Client: How does a small helical protein grip a site that mixes greasy side chains, charges of both signs and exposed loop backbone? The target is a 3'-5' exonuclease from Massilia, and the binder is a 76-residue minibinder.

Target: MTYIIVDFEATCCNTGQIAREEMEIIEIGAVALHGNGPFTLGQFQSFVKPVRHTQLTAFCKQLTNIPQQKVDSADAFGAVMERFSTWIASFDDAVFCSWGDYDKHQLRQDCDFHGIEYPFGAEHINIKKRFAENMSMRKPCGLEQALAKVGLEFEGQPHRGIDDARNMANLSPYLFF

Starting binder: EDLTEDEEWEIFEEMFRRAAQLIEEGDLAAAREVLNEIRDLLENDDYGYDYLDDFEDFFEYAVESLMAEIEELEAQ

Computed backbone of the complex, before any changes:
Amino acid sequence: MTYIIVDFEATCCNTGQIAREEMEIIEIGAVALHGNGPFTLGQFQSFVKPVRHTQLTAFCKQLTNIPQQKVDSADAFGAVMERFSTWIASFDDAVFCSWGDYDKHQLRQDCDFHGIEYPFGAEHINIKKRFAENMSMRKPCGLEQALAKVGLEFEGQPHRGIDDARNMANLSPYLFF
Amino acid sequence: EDLTEDEEWEIFEEMFRRAAQLIEEGDLAAAREVLNEIRDLLENDDYGYDYLDDFEDFFEYAVESLMAEIEELEAQ
Repeated sequence: MTYIIVDFEATCCNTGQIAREEMEIIEIGAVALHGNGPFTLGQFQSFVKPVRHTQLTAFCKQLTNIPQQKVDSADAFGAVMERFSTWIASFDDAVFCSWGDYDKHQLRQDCDFHGIEYPFGAEHINIKKRFAENMSMRKPCGLEQALAKVGLEFEGQPHRGIDDARNMANLSPYLFF
Repeated sequence: EDLTEDEEWEIFEEMFRRAAQLIEEGDLAAAREVLNEIRDLLENDDYGYDYLDDFEDFFEYAVESLMAEIEELEAQ
């Protein structure tokens, strides 16, 4: 069993001008963890070129720290997903993990829109909920709050997919082990 | 009432759209009221918006961004 911890960044806005069903993944960050111990097997990172709202909003750029040039020069979703699917398939019994359910829904939406095969099986682990349960919390919390609760600080750039995924992996003793 | 994640998102999306429209119209006081209502909903567990826990930080950033825009316009 391999835990694939995934974080997506997507086109977004603060004005309601991008409908939820029109949001598109613009960054994939993922870390693969061995099922028997808290060590990293690999990482995946890619930007993705959006096709529906191709100009990132000022809000999106501020939130994600993803500049327009990165998405303009990125591969299309299909090409990125071919690489991501190949990377996932290199691990034994890969299980999709994310901080909450948003990333699962966003991936399904983008795959359906582009006509691309979903790269994971049916199993998904909401590690936001698992952390809260394992720590006996009344309600789930955000990633930075979870890190602080166990004496860790966020490393790298918040709201960048790979950095978020790496920080989630640092919580693995409280998630899986 | 068990709202789906999409239904919860749509409620806040409509409120953000309304706030943005009020800013465009120059009714900055009304825009602040809508943004404050969003804050109240995010902070109040009694409304049962459990899906919003996945998006609480996102919506908070969105509110702060629009509040900053209002402050900039008022300074002109």

Consultant: It has to match each patch in shape and polarity. Binder helix 1 runs along the target loop from N14 to R20, while helix 3 covers the target's hydrophobic F59 and L63 and reaches its charged D101 and K128. All structures here are models, and the binding outcomes drawn from them are computed, not measured.

Client: In binder helix 1, R17 grazes target T15 and G16. What does R17Q do?

Consultant: It is predicted to be neutral. The glutamine rests on G16 and hydrogen-bonds to its backbone, apparently an even trade for arginine. The starting design remains the current lead.

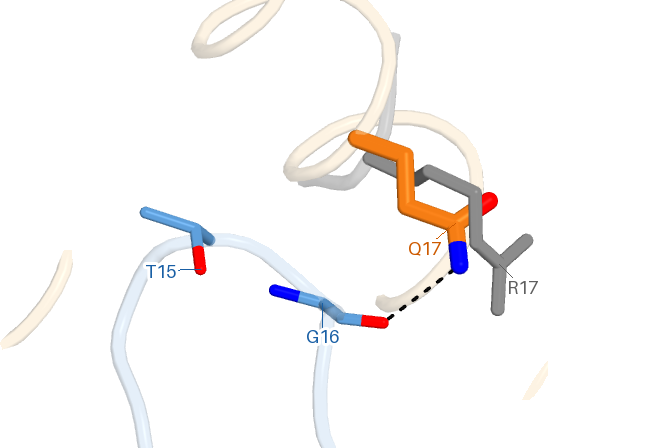
R17Q near target T15 and G16, with the old side chain gray, the new one orange and target residues blue. Each close-up shows one of several predicted models, with close polar atoms joined by dashes; the description keeps to bonds found in a majority of the models.

Client: Binder E13, on the same helix, only brushes target G16, I18, A19 and R20. And E13I?

Consultant: That is expected to reduce affinity. Isoleucine lies against G16 and, elsewhere, binder D45 gains contact with target K139. A nonpolar side chain probably offers little to the loop's polar backbone.

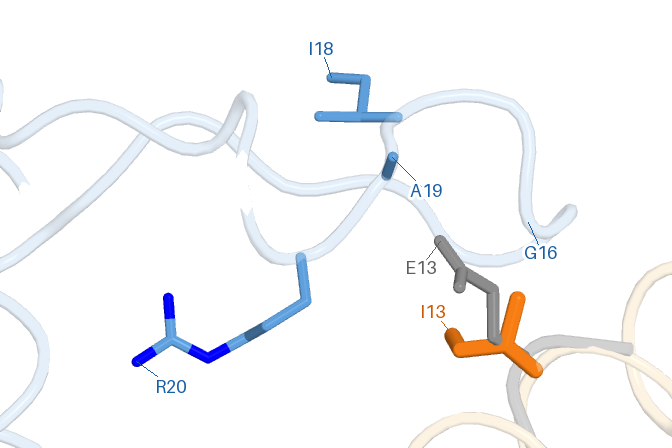
E13I with target G16, I18, A19 and R20.

Client: L66 in binder helix 3 sits against target N14. How does L66S fare?

Consultant: The predicted effect is negative. Serine hydrogen-bonds to N14, but seems too small to make up for the lost packing.

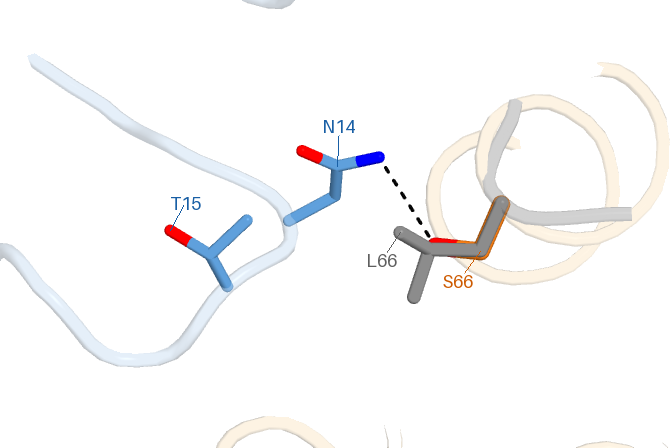
L66S with target N14 and T15.

Client: What about E13D, shortening the glutamate that skims the target loop?

Consultant: Predicted affinity is about unchanged. Aspartate touches target G16, and binder F16 picks up target T15. Keeping the carboxylate may explain why so little shifts.

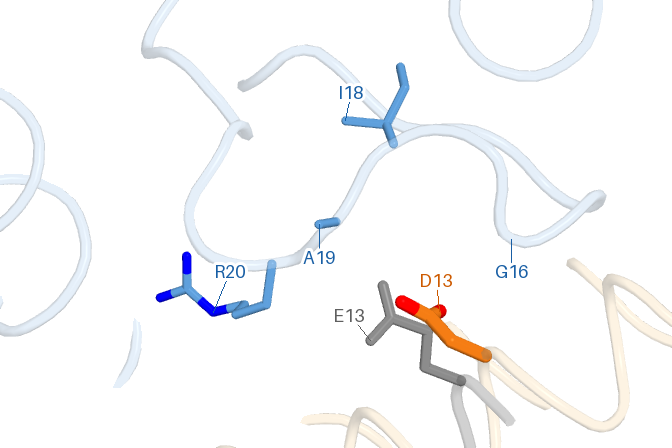
E13D beside target G16, I18, A19 and R20.

Client: Binder F55 in helix 3 leans on target Y102. What happens with F55M?

Consultant: The change is computed to be neutral. Methionine also meets Y102, so an aromatic ring looks dispensable, although binder E5 stops packing against target H105.

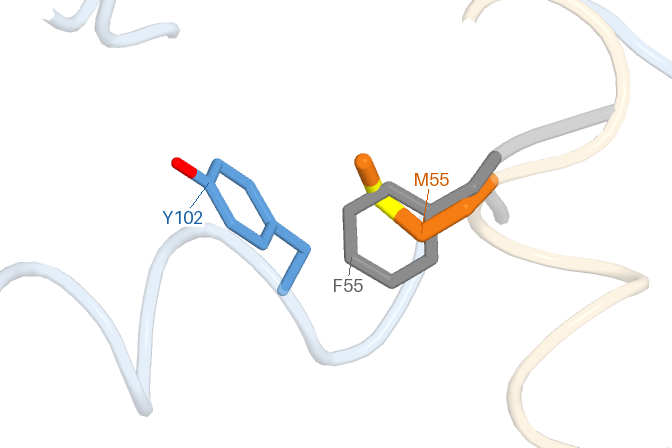
F55M beside target Y102.

Client: Further along helix 3, F58 contacts target C12, F59 and L63. And F58L?

Consultant: This mutant is a better predicted binder and becomes the current lead. Leucine keeps C12 and F59 but gives up L63. Binder D54 now packs against target Y102 and hydrogen-bonds to its backbone, binder F55 reaches target R20, and binder E5 loses target H105. The smaller hydrophobe may let helix 3 settle more comfortably.

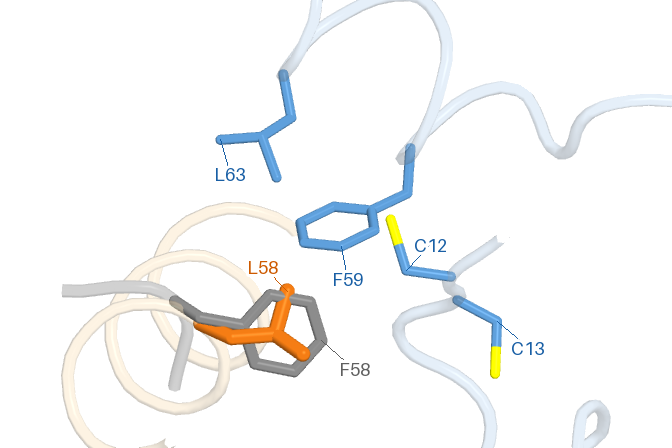
F58L with target C12, C13, F59 and L63.

Client: W9 in binder helix 1 covers target R20 and M23. Does W9M matter?

Consultant: It is predicted to be neutral. Methionine retains only R20, but binder F55 takes up M23, which may compensate. Binder E13 trades target G16 for a hydrogen bond to the R20 backbone, while binder R17 settles on G16.

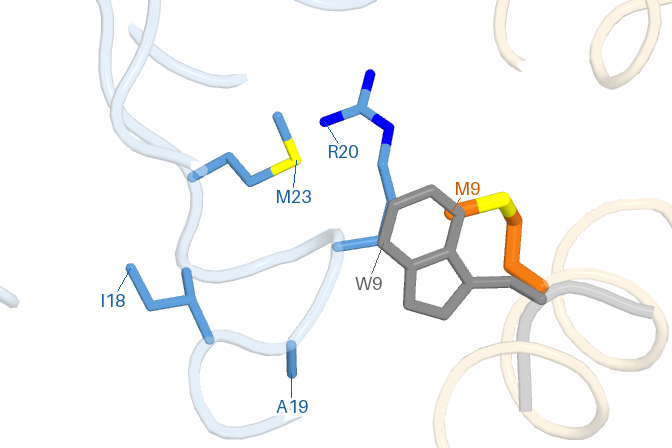
W9M with target I18, A19, R20 and M23.

Client: A62 in binder helix 3 lies against target N14 and F59. What of A62V?

Consultant: It is computed to be strongly unfavorable. The mutant has no reliable modelled binding arrangement, so its contacts cannot be read. Presumably valine's two extra methyl groups do not fit where the helix lies so close to the target.

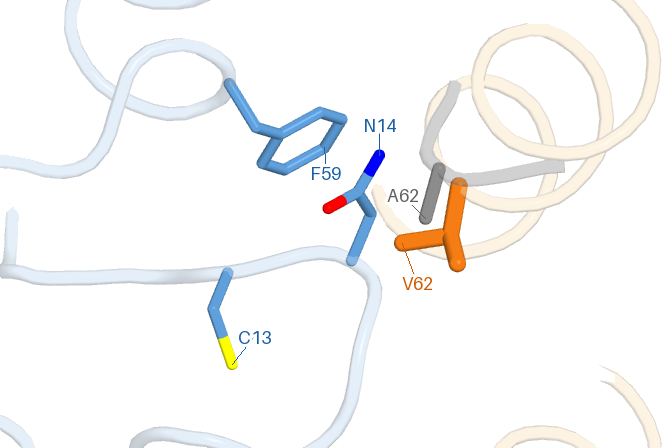
A62V with target C13, N14 and F59.

Client: The neighboring Y61 touches target F59, L63 and H159, and hydrogen-bonds to H159. And Y61F?

Consultant: No appreciable change in affinity is expected. Phenylalanine loses H159, keeps F59 and L63, and adds target Q62. The ring seems to matter more than the hydroxyl.

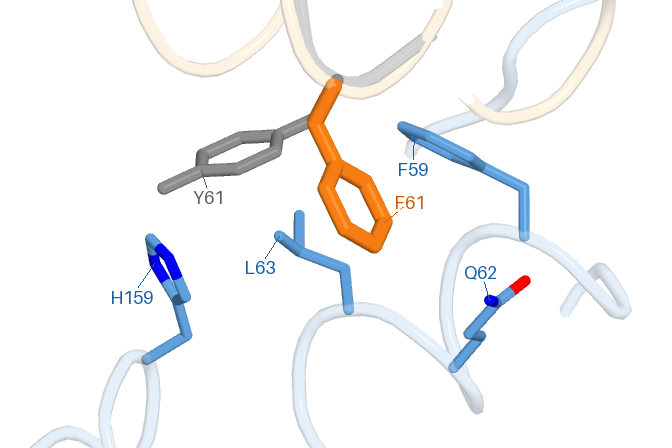
Y61F with target F59, Q62, L63 and H159.

Client: In the current lead, binder E13 rests on target G16. How does E13V compare?

Consultant: It gives a poorer predicted binder. Valine still touches G16, and binder R17 joins it there. Like isoleucine, it cannot hydrogen-bond through its side chain, and its beta branching may also suit the helix poorly.

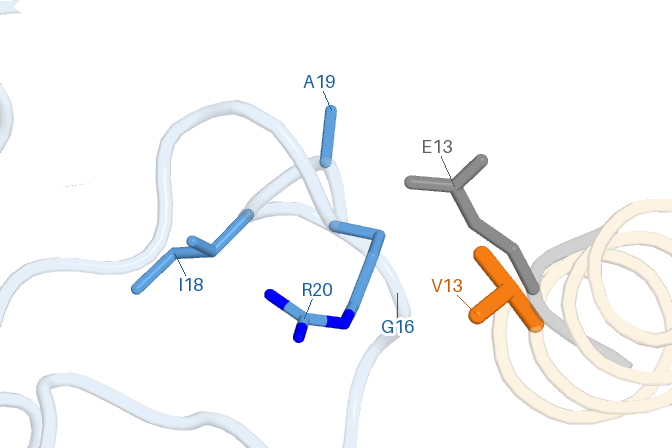
E13V near target G16, I18, A19 and R20.

Client: D6, early in binder helix 1, has no consistent contact with the target. What does D6Y do?

Consultant: It is expected to enhance affinity, making F58L/D6Y the current lead. Tyrosine lies against target R20 and E21 and hydrogen-bonds to target Q109. Binder E5 forms a salt bridge with R20 and regains target H105, while binder D54 loses its salt bridge to target K128. The long ring probably spans a gap that aspartate cannot, extending the interface.

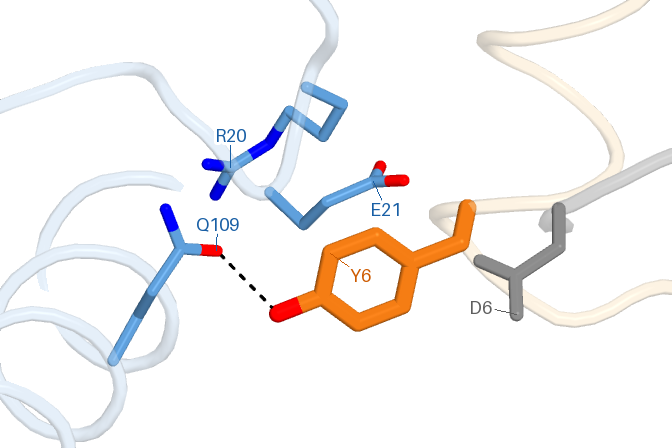
D6Y with target R20, E21 and Q109.

Client: Binder L58 sits on target C12 and F59. What about L58A?

Consultant: The predicted effect is strongly negative. Alanine loses C12 and hardly reaches F59, likely leaving a hollow. Adjustments elsewhere, including the restored salt bridge from binder D54 to target K128, do not make up for it. Position 58 appears to need intermediate bulk: leucine is predicted to beat both phenylalanine and alanine.

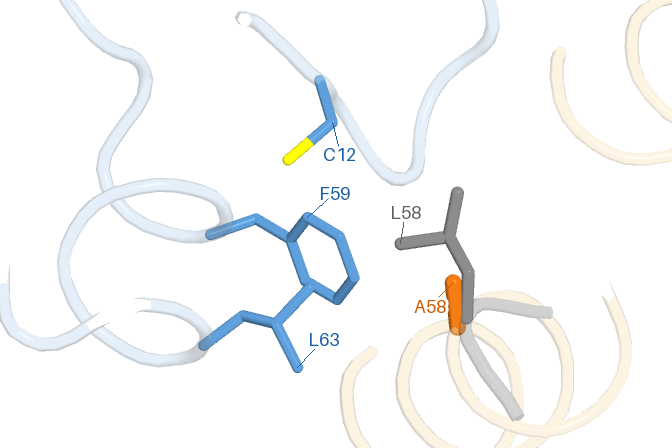
L58A with target C12, F59 and L63.

Client: Binder E13 still lies against target G16. And E13N?

Consultant: That is predicted to be beneficial, so F58L/D6Y/E13N is now the current lead. Asparagine keeps G16 and hydrogen-bonds to the backbone of target I18. Binder E5, F16 and R17 gain packing on target R20, T15 and G16 respectively, though E5 loses its hydrogen bond to target H105. A short amide seems to match this loop: unlike aspartate, glutamate, valine or isoleucine, its side chain can both donate and accept hydrogen bonds.

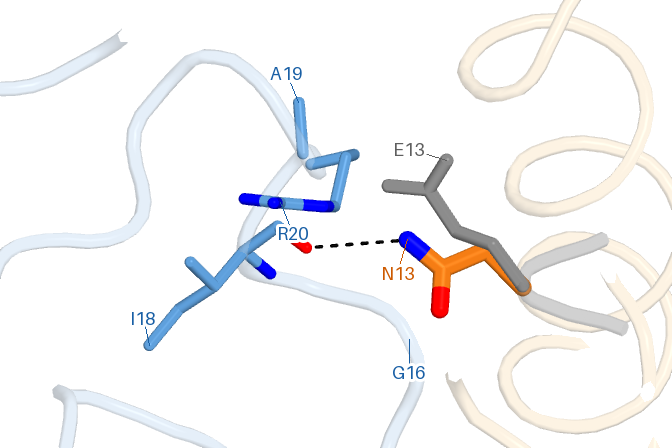
E13N alongside target G16, I18, A19 and R20.

Client: E5 in binder helix 1 lies against target R20 and forms a salt bridge with it. What follows from E5S?

Consultant: The change is predicted to be deleterious. Serine keeps no lasting contact with the target, probably because it lacks both the reach and the charge to engage the arginine.

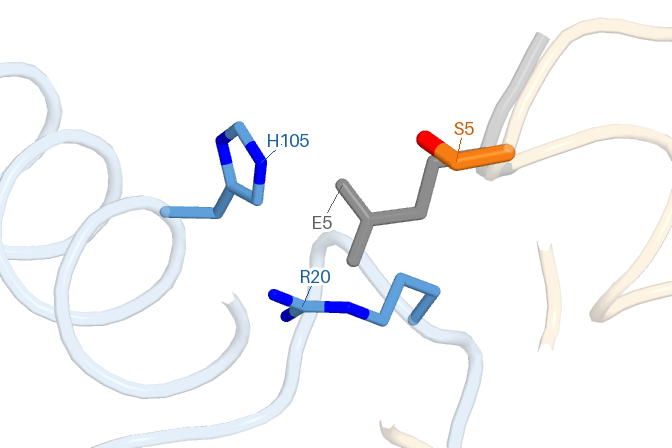
E5S with target R20 and H105.

Client: Binder L66 still packs against target N14. How does L66N do?

Consultant: Predicted affinity holds about level. Asparagine hydrogen-bonds to the N14 backbone, binder S65 gains packing on N14, and binder R17 makes a backbone-to-backbone hydrogen bond with target T15. Being nearer leucine's size, asparagine may fill this spot better than serine does.

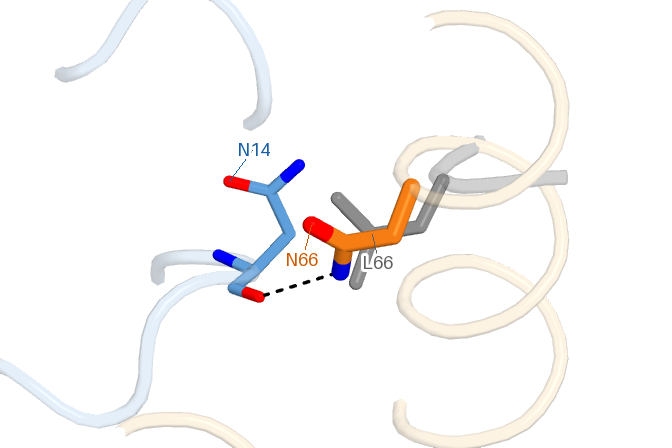
L66N beside target N14.

Client: E14 in binder helix 1 makes no persistent target contact. What about reversing its charge with E14K?

Consultant: The computed effect is neutral. Lysine does not engage the target either, which likely explains the indifference.

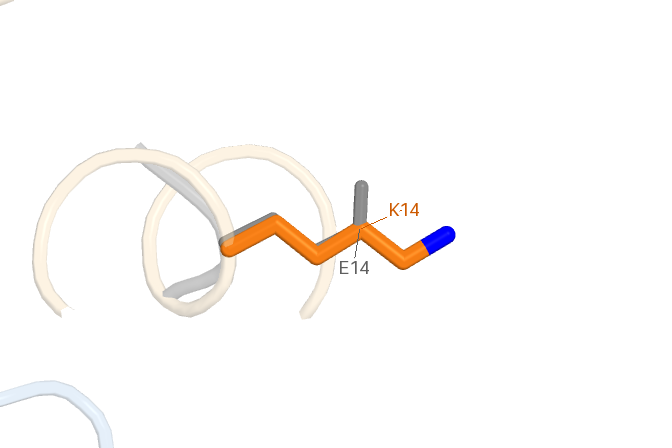
E14K, with no target residue close enough to be drawn.

Client: Which design comes out best overall?

Consultant: F58L/D6Y/E13N, a far better predicted binder than the starting design, with a confidently modelled interface.

Final binder: EDLTEYEEWEIFNEMFRRAAQLIEEGDLAAAREVLNEIRDLLENDDYGYDYLDDFEDLFEYAVESLMAEIEELEAQ

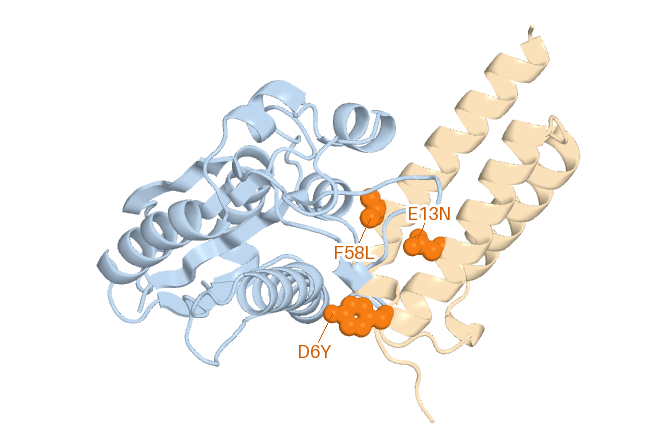
The whole final complex, with the target pale blue, the binder pale orange and side chains that differ from the start as orange spheres.

Client: So what does this target want from a binder?

Consultant: On binder helix 3, the predictions favor a medium hydrophobe at 58 against target C12 and F59, and little bulk at 62, where alanine lies against target N14 and F59. Either tyrosine or phenylalanine serves at 61 over target F59 and L63, and either leucine or asparagine at 66. Binder D54 and S65 hydrogen-bond to the target in the model, but neither is tested by a change.

On helix 1, they favor glutamate at 5 to pair with target R20, tyrosine at 6 to reach target R20, E21 and Q109, and asparagine at 13 for the target's loop backbone. Binder positions 9, 14, 17 and 55 each tolerate the one substitute tried. The predictions argue against serine at 5 or 66, beta-branched hydrophobes at 13 and, most strongly, emptying position 58 or crowding position 62.